# Shaping a nanobody for a putative monooxygenase

A glutamate stands out in the site on this putative monooxygenase from Actinomycetota: it sits on a strand, a charged side chain beside a cluster of hydrophobic ones. All structures and binding outcomes here are computed predictions, not measurements.

Target: MLIVAGYLRVTERDRYLEACREVVEQAREAPGCLDFTLGADLLEPDRVNVYERWTNRAAVEVFRGEGTSGELDVQITAADVREFECTNEMRL

Starting nanobody: EVQLVESGGGLVQPGGSLTLSCAASGSISGYLMNAWYRQAPGKKRELVAGIYMYGIKKYMDSVKGRFTISRDNAKNSVYLQMNSLRAEDTAVYYCAATVTESGNGLETYWGQGTLVTVSS

Computed backbone of the complex, before any changes:
């Protein structure tokens, strides 16, 4: 199981999130996607929090292929997004 | 460190097509942005097309509908399909990759460039 988590900082957060709506919809329909979210940070106005969960790396790499989108006027100014390979999980 | 190698430039007639390729050292699935820039003599380097994390694409206005950026993660390669070429597209084309560095900053790596000449 693969978790992708972290954050991005962007210049125009609302516009960035709107451009990503189709990405989130497509990801949630993709084979091997267990969860996929992009969220506005509660406190920091330029921060987008990232959470993805995938059955394996092959699944996420298929999804990360070529995409299409409209014009994007948004700059990513910082990022800390990491992949975590997980061997165990427990329901809480 | 990231190494980028462009290929596919050359001489082409107006209305013609070229495909530029950029091979990256290491996996490109970890890059925030892959892009093509160009620089004509006496002009500033300008963004031609970019593909962001999640596959979101951006094009400069003058190339929309004529150029297509794509990425092949399995081959660690980025492509620029250039159709309906015009004399104004004559430039050195550079592949670029933007990645995170220590401390959450961003670093952009550049290729050496490939010349595209559109001339009758």

Numbering runs sequentially along each chain, not by an antibody scheme. Each candidate is compared with the parent, the best design so far.

## Glycine 30 to arginine, isoleucine 56 to leucine

What follows from a new charge in CDR1 and a shifted branch in CDR2?

Result: Predicted affinity rises, and this candidate becomes the parent. Binder Ile56 touches target Ser69 and Leu72, whereas Leu56 rests against target Ala19, Val23, Gly70 and Leu72, apparently fitting between helix and loop. Binder Arg30 forms a salt bridge with target Glu83, although it also approaches the like charge of target Arg57. Either mutation could be responsible.

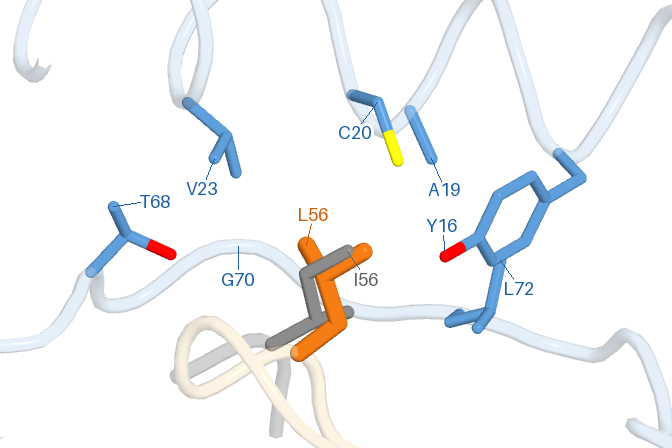
Isoleucine 56 to leucine near target Ala19, Val23 and Leu72, with the old side chain gray, the new one orange and target residues blue. The close-ups each come from a single predicted structure, whose polar contacts are dashed; the discussion ignores those that don't recur across predictions.

## Tyrosine 54 to phenylalanine

Does the hydroxyl on this CDR2 ring matter?

Result: Its removal is predicted to weaken binding, so the parent stays. Both rings nestle against target Val23, Phe36 and Leu38. Phenylalanine adds target Val50 but cannot hydrogen bond to target Glu52, the site's distinctive glutamate. That bond seems to outweigh the contacts gained here and elsewhere.

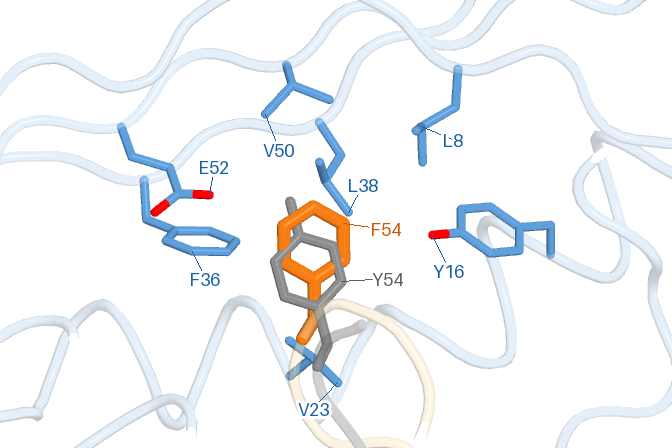
Tyrosine 54 to phenylalanine among target Val23, Phe36, Leu38 and Glu52.

## Leucine 56 to tyrosine, tyrosine 59 to glutamine

What if CDR2 gains one ring and gives up another?

Result: Predicted affinity falls sharply, and both mutations are dropped. In the parent, Leu56 has close hydrophobic neighbors, while Tyr59 only grazes target Glu71. Crowding at position 56 is plausible, but the candidate cannot be placed reliably enough to check.

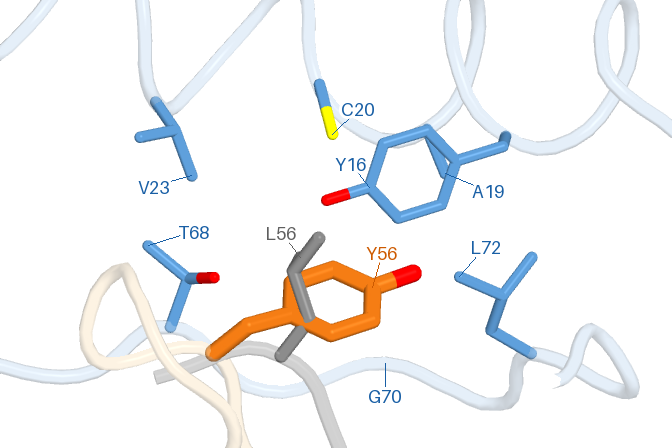
Leucine 56 to tyrosine, with target Ala19, Val23 and Leu72.

## Leucine 56 to asparagine, leucine 106 to tyrosine

How do an amide in CDR2 and a ring in CDR3 compare with leucines?

Result: The pair is computed to be strongly unfavorable, and the parent stands. Its Leu56 meets largely nonpolar surface, and its Leu106 lies on target Thr77 and Ala78. Asparagine may be too polar or tyrosine too bulky, but no dependable model of the complex emerges to settle this.

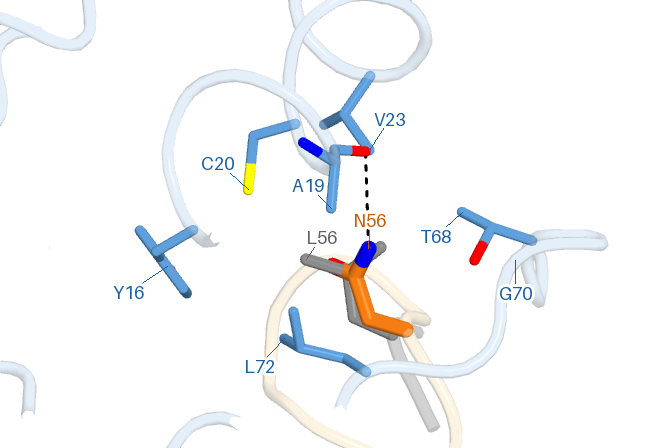
Leucine 56 to asparagine beside target Ala19, Val23 and Leu72.

## Tyrosine 52 to glutamate

What does an acid do in place of this CDR2 aromatic?

Result: The predicted effect is positive, and the mutation is carried forward. Binder Tyr52 contacts target Leu72 and Ile76 and hydrogen bonds to the backbone of target Val74. Binder Glu52 keeps the Leu72 contact and bonds instead to target Tyr16. A carboxylate is a good acceptor for a tyrosine hydroxyl, which may explain the gain.

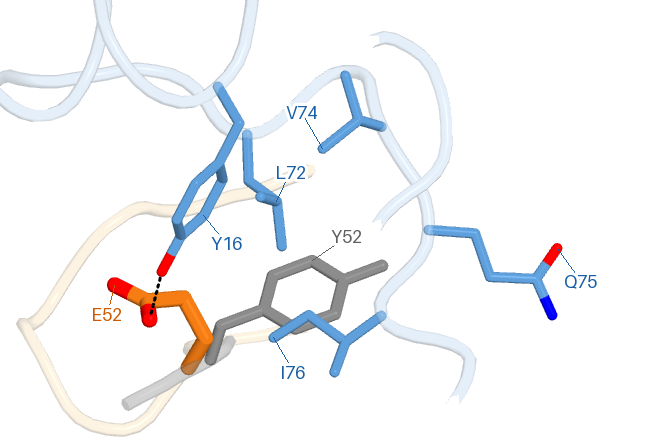
Tyrosine 52 to glutamate, with target Tyr16, Leu72, Val74 and Ile76.

## Arginine 30 to tyrosine, leucine 56 to tyrosine, asparagine 104 to histidine, leucine 106 to valine

What comes of a new ring in every CDR, plus a shorter residue 106?

Result: The set is predicted to weaken binding greatly and is discarded. Binder Tyr30 gains contacts with target Val4, Val60 and Arg64, and binder His104 adds a hydrogen bond to target Asp80. Binder Tyr56 bonds to the target backbone at Ala19 and Cys20. However, binder Glu52 and Lys58 leave target Leu72, and binder Val106 misses target Thr77. The larger residue 56 may disturb its neighbors, though its effect is not isolated.

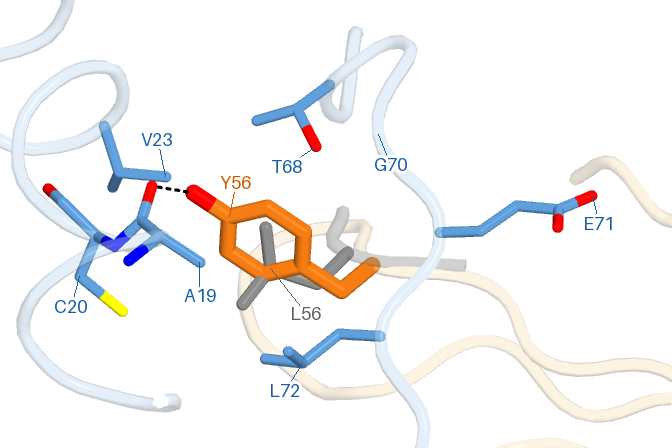
Leucine 56 to tyrosine among target Ala19, Cys20, Val23 and Leu72.

## Leucine 32 to isoleucine, lysine 57 to serine, threonine 100 to serine, asparagine 104 to glycine

How does the interface respond to mostly smaller side chains?

Result: The combination is computed to be favorable and becomes the parent. In CDR3, Gly104 trades asparagine's hydrogen bond with target Tyr7 for a backbone bond with target Ala79, which binder Leu106 now also touches. Binder Ile32 and Ser100 retain their predecessors' contacts, and binder Ser57 preserves backbone pairing with target Gly70 and Leu72. Glycine's flexibility may let CDR3 settle against the strand, but the credit belongs to the set.

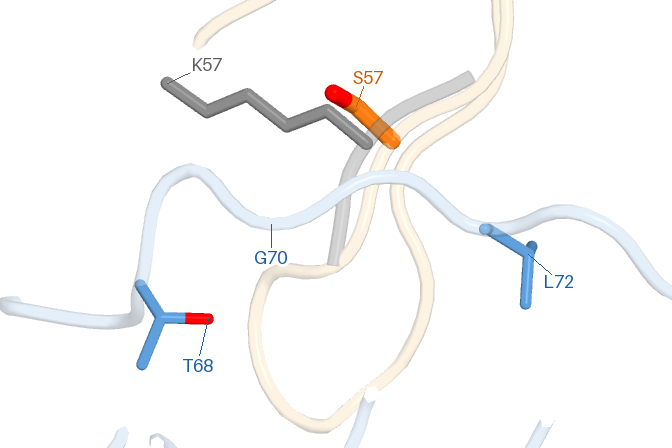
Lysine 57 to serine alongside target Thr68, Gly70 and Leu72.

## Serine 29 to aspartate, tyrosine 54 to alanine

What happens with an acid in CDR1 and a methyl group at position 54?

Result: The predicted effect is strongly negative, so neither is kept. Binder Ala54 only brushes the target, giving up Phe36, Leu38 and the bond to Glu52 there. Binder Asp29 loses serine's backbone hydrogen bond to target Arg64. The vacated ring pocket is a likely cost, though both mutations may contribute.

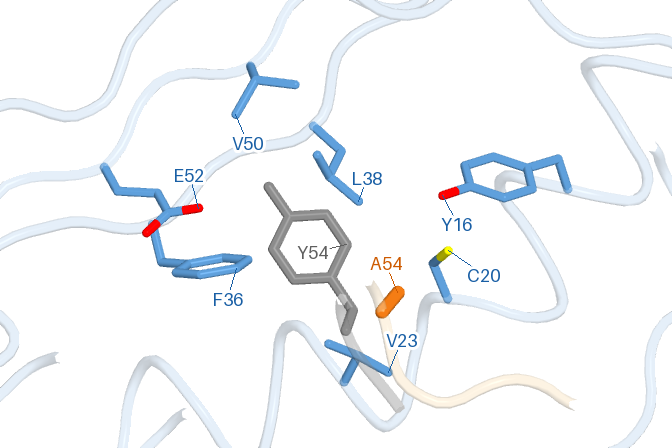
Tyrosine 54 to alanine, with target Val23, Phe36, Leu38 and Glu52.

## Glutamate 101 to tryptophan

What does a large aromatic do at this CDR3 position?

Result: Predicted affinity is essentially unchanged, and the parent is retained. Either side chain merely skims target Ala79, while contacts elsewhere come and go. Hydrophobic bulk presumably offers little without a surface to bury it against.

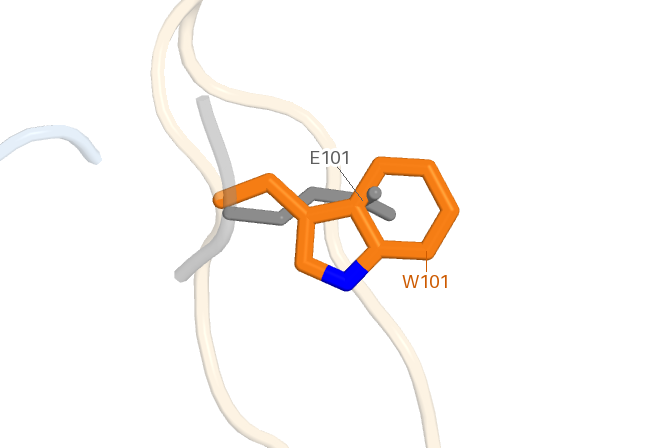
Glutamate 101 to tryptophan, with no target residue near enough to draw.

## Methionine 53 to valine, leucine 56 to histidine, serine 100 to aspartate, leucine 106 to proline

How does the nanobody fare with CDR2 and CDR3 altered together?

Result: Predicted affinity falls steeply, and the parent stays. The nanobody sits differently on the target. Of leucine's partners, binder His56 keeps only target Val23, and binder Pro106 only target Thr77. Binder Asp100 shifts from target Ala79 to Ala78, while binder Val53 remains peripheral. Lost hydrophobic packing probably matters, but no single mutation can be blamed.

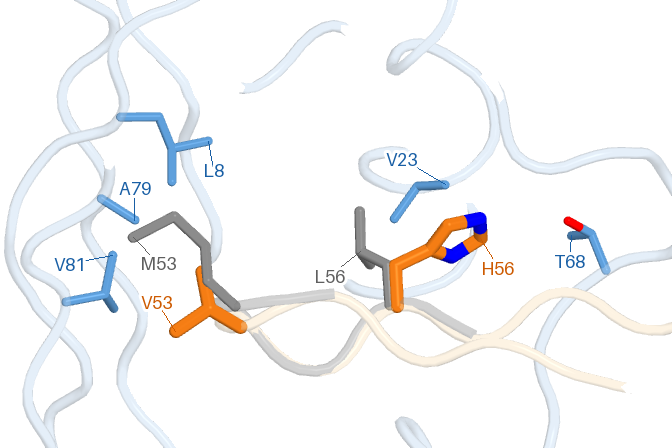
Leucine 56 to histidine and methionine 53 to valine near target Leu8, Val23 and Val81, with the parent laid onto the new pose.

## Glycine 55 to glutamine

What if this CDR2 glycine acquires a side chain?

Result: The mutation is computed to be unfavorable and is left behind. Glycine lightly touches target Gly67, Thr68 and Gly70. Glutamine contacts target Glu66 and bonds to the target backbone at Arg64 and Ser69, but binder Lys58 loses target Leu72. The contacts do not clearly explain the outcome; glycine may better suit the local backbone shape.

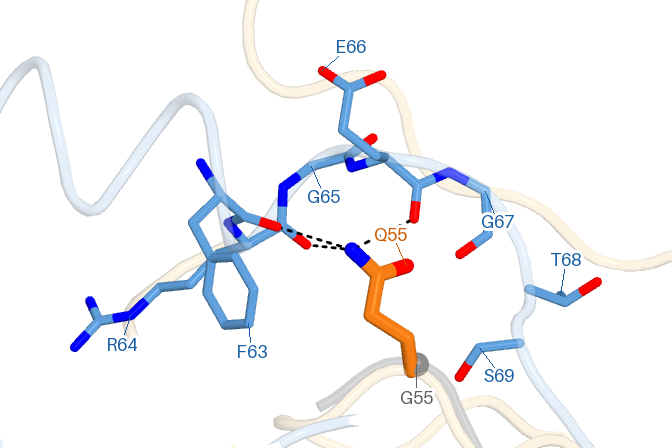
Glycine 55 to glutamine beside target Arg64, Glu66 and Ser69.

## Serine 27 to threonine, tyrosine 54 to proline, leucine 56 to aspartate, lysine 58 to histidine

What follows when a conservative CDR1 mutation accompanies a reworked CDR2?

Result: This candidate is predicted to weaken binding severely and is set aside. Its placement is too uncertain to read contacts from. In the parent, Ser27 hardly reaches target Glu61 and Lys58 leans on target Leu72, while binder Tyr54 and Leu56 cover the hydrophobic patch. Proline and aspartate are probably poor substitutes there.

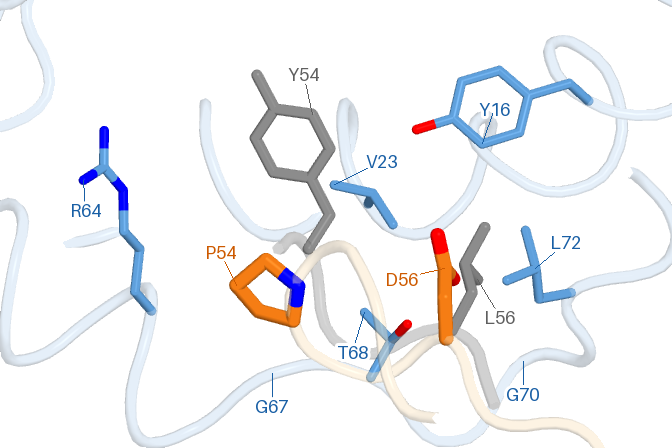
Leucine 56 to aspartate and tyrosine 54 to proline near target Tyr16, Val23 and Leu72, with the candidate laid onto the parent's pose.

## Leucine 56 to aspartate, glycine 103 to tyrosine

How does an acid in CDR2 combine with a ring in CDR3?

Result: The pair is computed to be highly unfavorable, leaving the parent in place. Binder Asp56 abandons leucine's partners for target Ser69, and binder Glu52 loses target Tyr16 and Leu72. Binder residue 103 scarcely meets target Tyr7 in either form. The likeliest reading is that a charge at 56 suits the nonpolar surface poorly, although tyrosine may contribute.

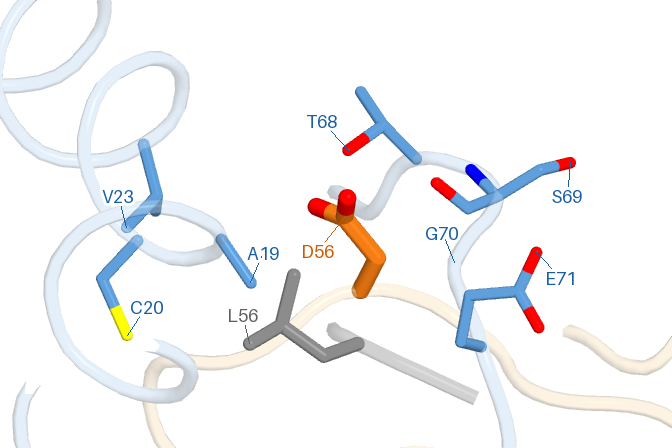
Leucine 56 to aspartate, with target Ala19, Val23 and Ser69.

## Methionine 53 to tyrosine, tyrosine 54 to valine

What if the CDR2 tyrosine moves one position earlier?

Result: Predicted affinity falls a long way, and the parent remains. Binder Tyr53 takes over the hydrogen bond to target Glu52 and presses against target Leu8, Arg64 and Val81, which methionine only grazes. Yet binder Val54 keeps just target Val23, and binder Leu56 loses target Leu72. Satisfying the glutamate apparently cannot replace a ring against target Phe36 and Leu38.

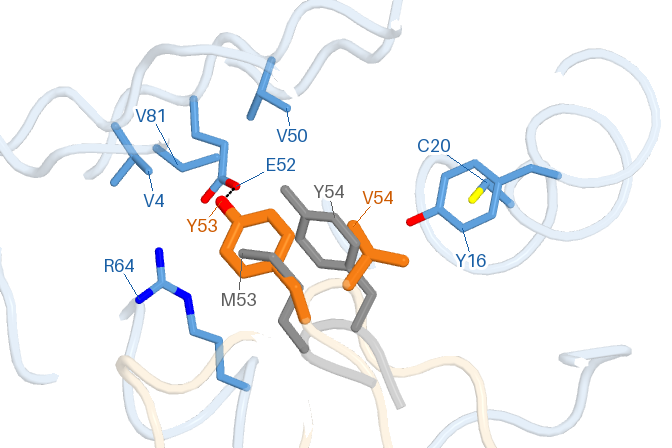
Tyrosine 54 to valine and methionine 53 to tyrosine near target Glu52, Arg64 and Val81.

## Methionine 53 to arginine

How is a positive charge received at this CDR2 position?

Result: The predicted effect is negative, so methionine stays. Arginine makes firmer contact with target Val81 but brings its charge close to target Arg64. Repulsion plausibly outweighs the hydrogen bonds gained elsewhere.

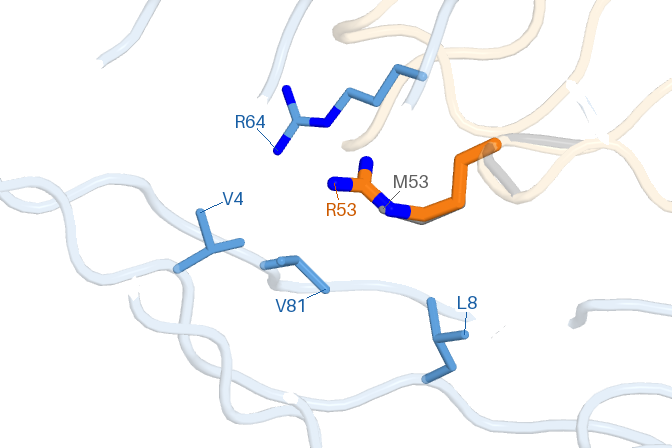
Methionine 53 to arginine, with target Leu8, Arg64 and Val81.

## Glutamate 52 to leucine, serine 57 to glycine

What is the effect of replacing these polar CDR2 side chains?

Result: The mutations are predicted to weaken binding and are not adopted. Binder Leu52 reaches target Ile76 but lacks the bond to target Tyr16. Binder Gly57 maintains the backbone pairing, yet binder Leu56 slips off target Gly70 and Leu72. The missing bond, a looser loop or both may be the cause.

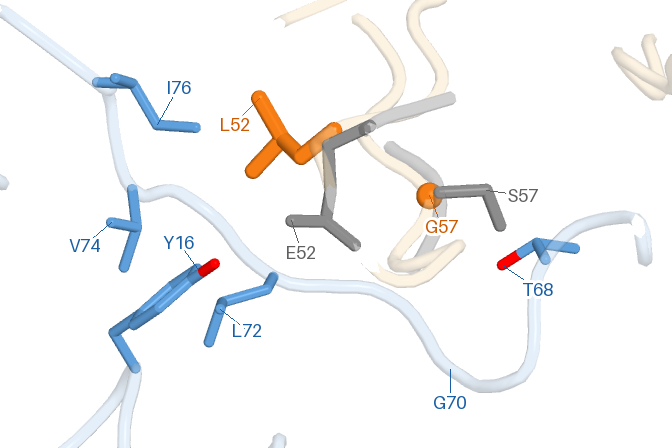
Serine 57 to glycine and glutamate 52 to leucine near target Tyr16, Gly70, Leu72 and Ile76.

## What this target wants from a binder

The best design is the seventh candidate, which differs from the start at Arg30, Ile32, Glu52, Leu56, Ser57, Ser100 and Gly104. Its predicted binding is far stronger than the starting nanobody's, and its interface is modeled with moderate confidence.

Final nanobody: EVQLVESGGGLVQPGGSLTLSCAASGSISRYIMNAWYRQAPGKKRELVAGIEMYGLSKYMDSVKGRFTISRDNAKNSVYLQMNSLRAEDTAVYYCAATVSESGGGLETYWGQGTLVTVSS

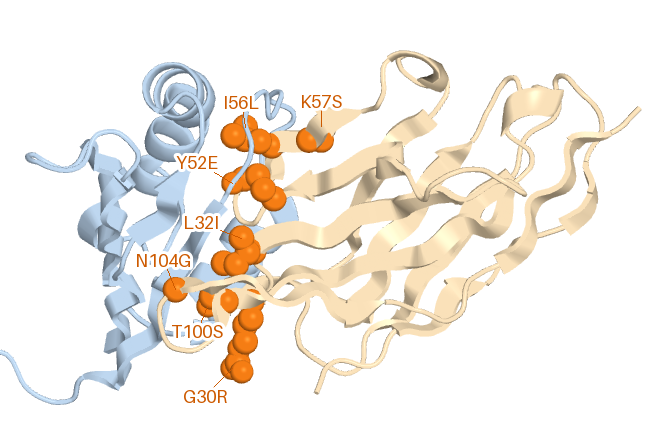
The final complex, with the target pale blue, the binder pale orange and side chains that differ from the start as orange spheres.

The predictions favor an interface centered on CDR2. Binder position 54 calls for tyrosine, with its ring against target Val23, Phe36 and Leu38 and its hydroxyl bonded to target Glu52. Position 56 does best with leucine between the target's helix and loop. Glutamate at binder position 52 offers an acceptor to target Tyr16, while position 57 pairs with the loop through its backbone. Along the target strand around Ala79, the favored binder combination is a flexible Gly104 and small Ser100 with hydrophobic Ile32 and Leu106, though none is tested alone.

The predictions argue against removing or moving binder Tyr54, placing arginine at 53 beside target Arg64, or replacing binder Gly55 with glutamine. Every candidate with an aromatic, polar or charged residue at 56 is computed to fare far worse, always alongside other mutations. Extra contacts elsewhere do not appear to make up for disturbing this core.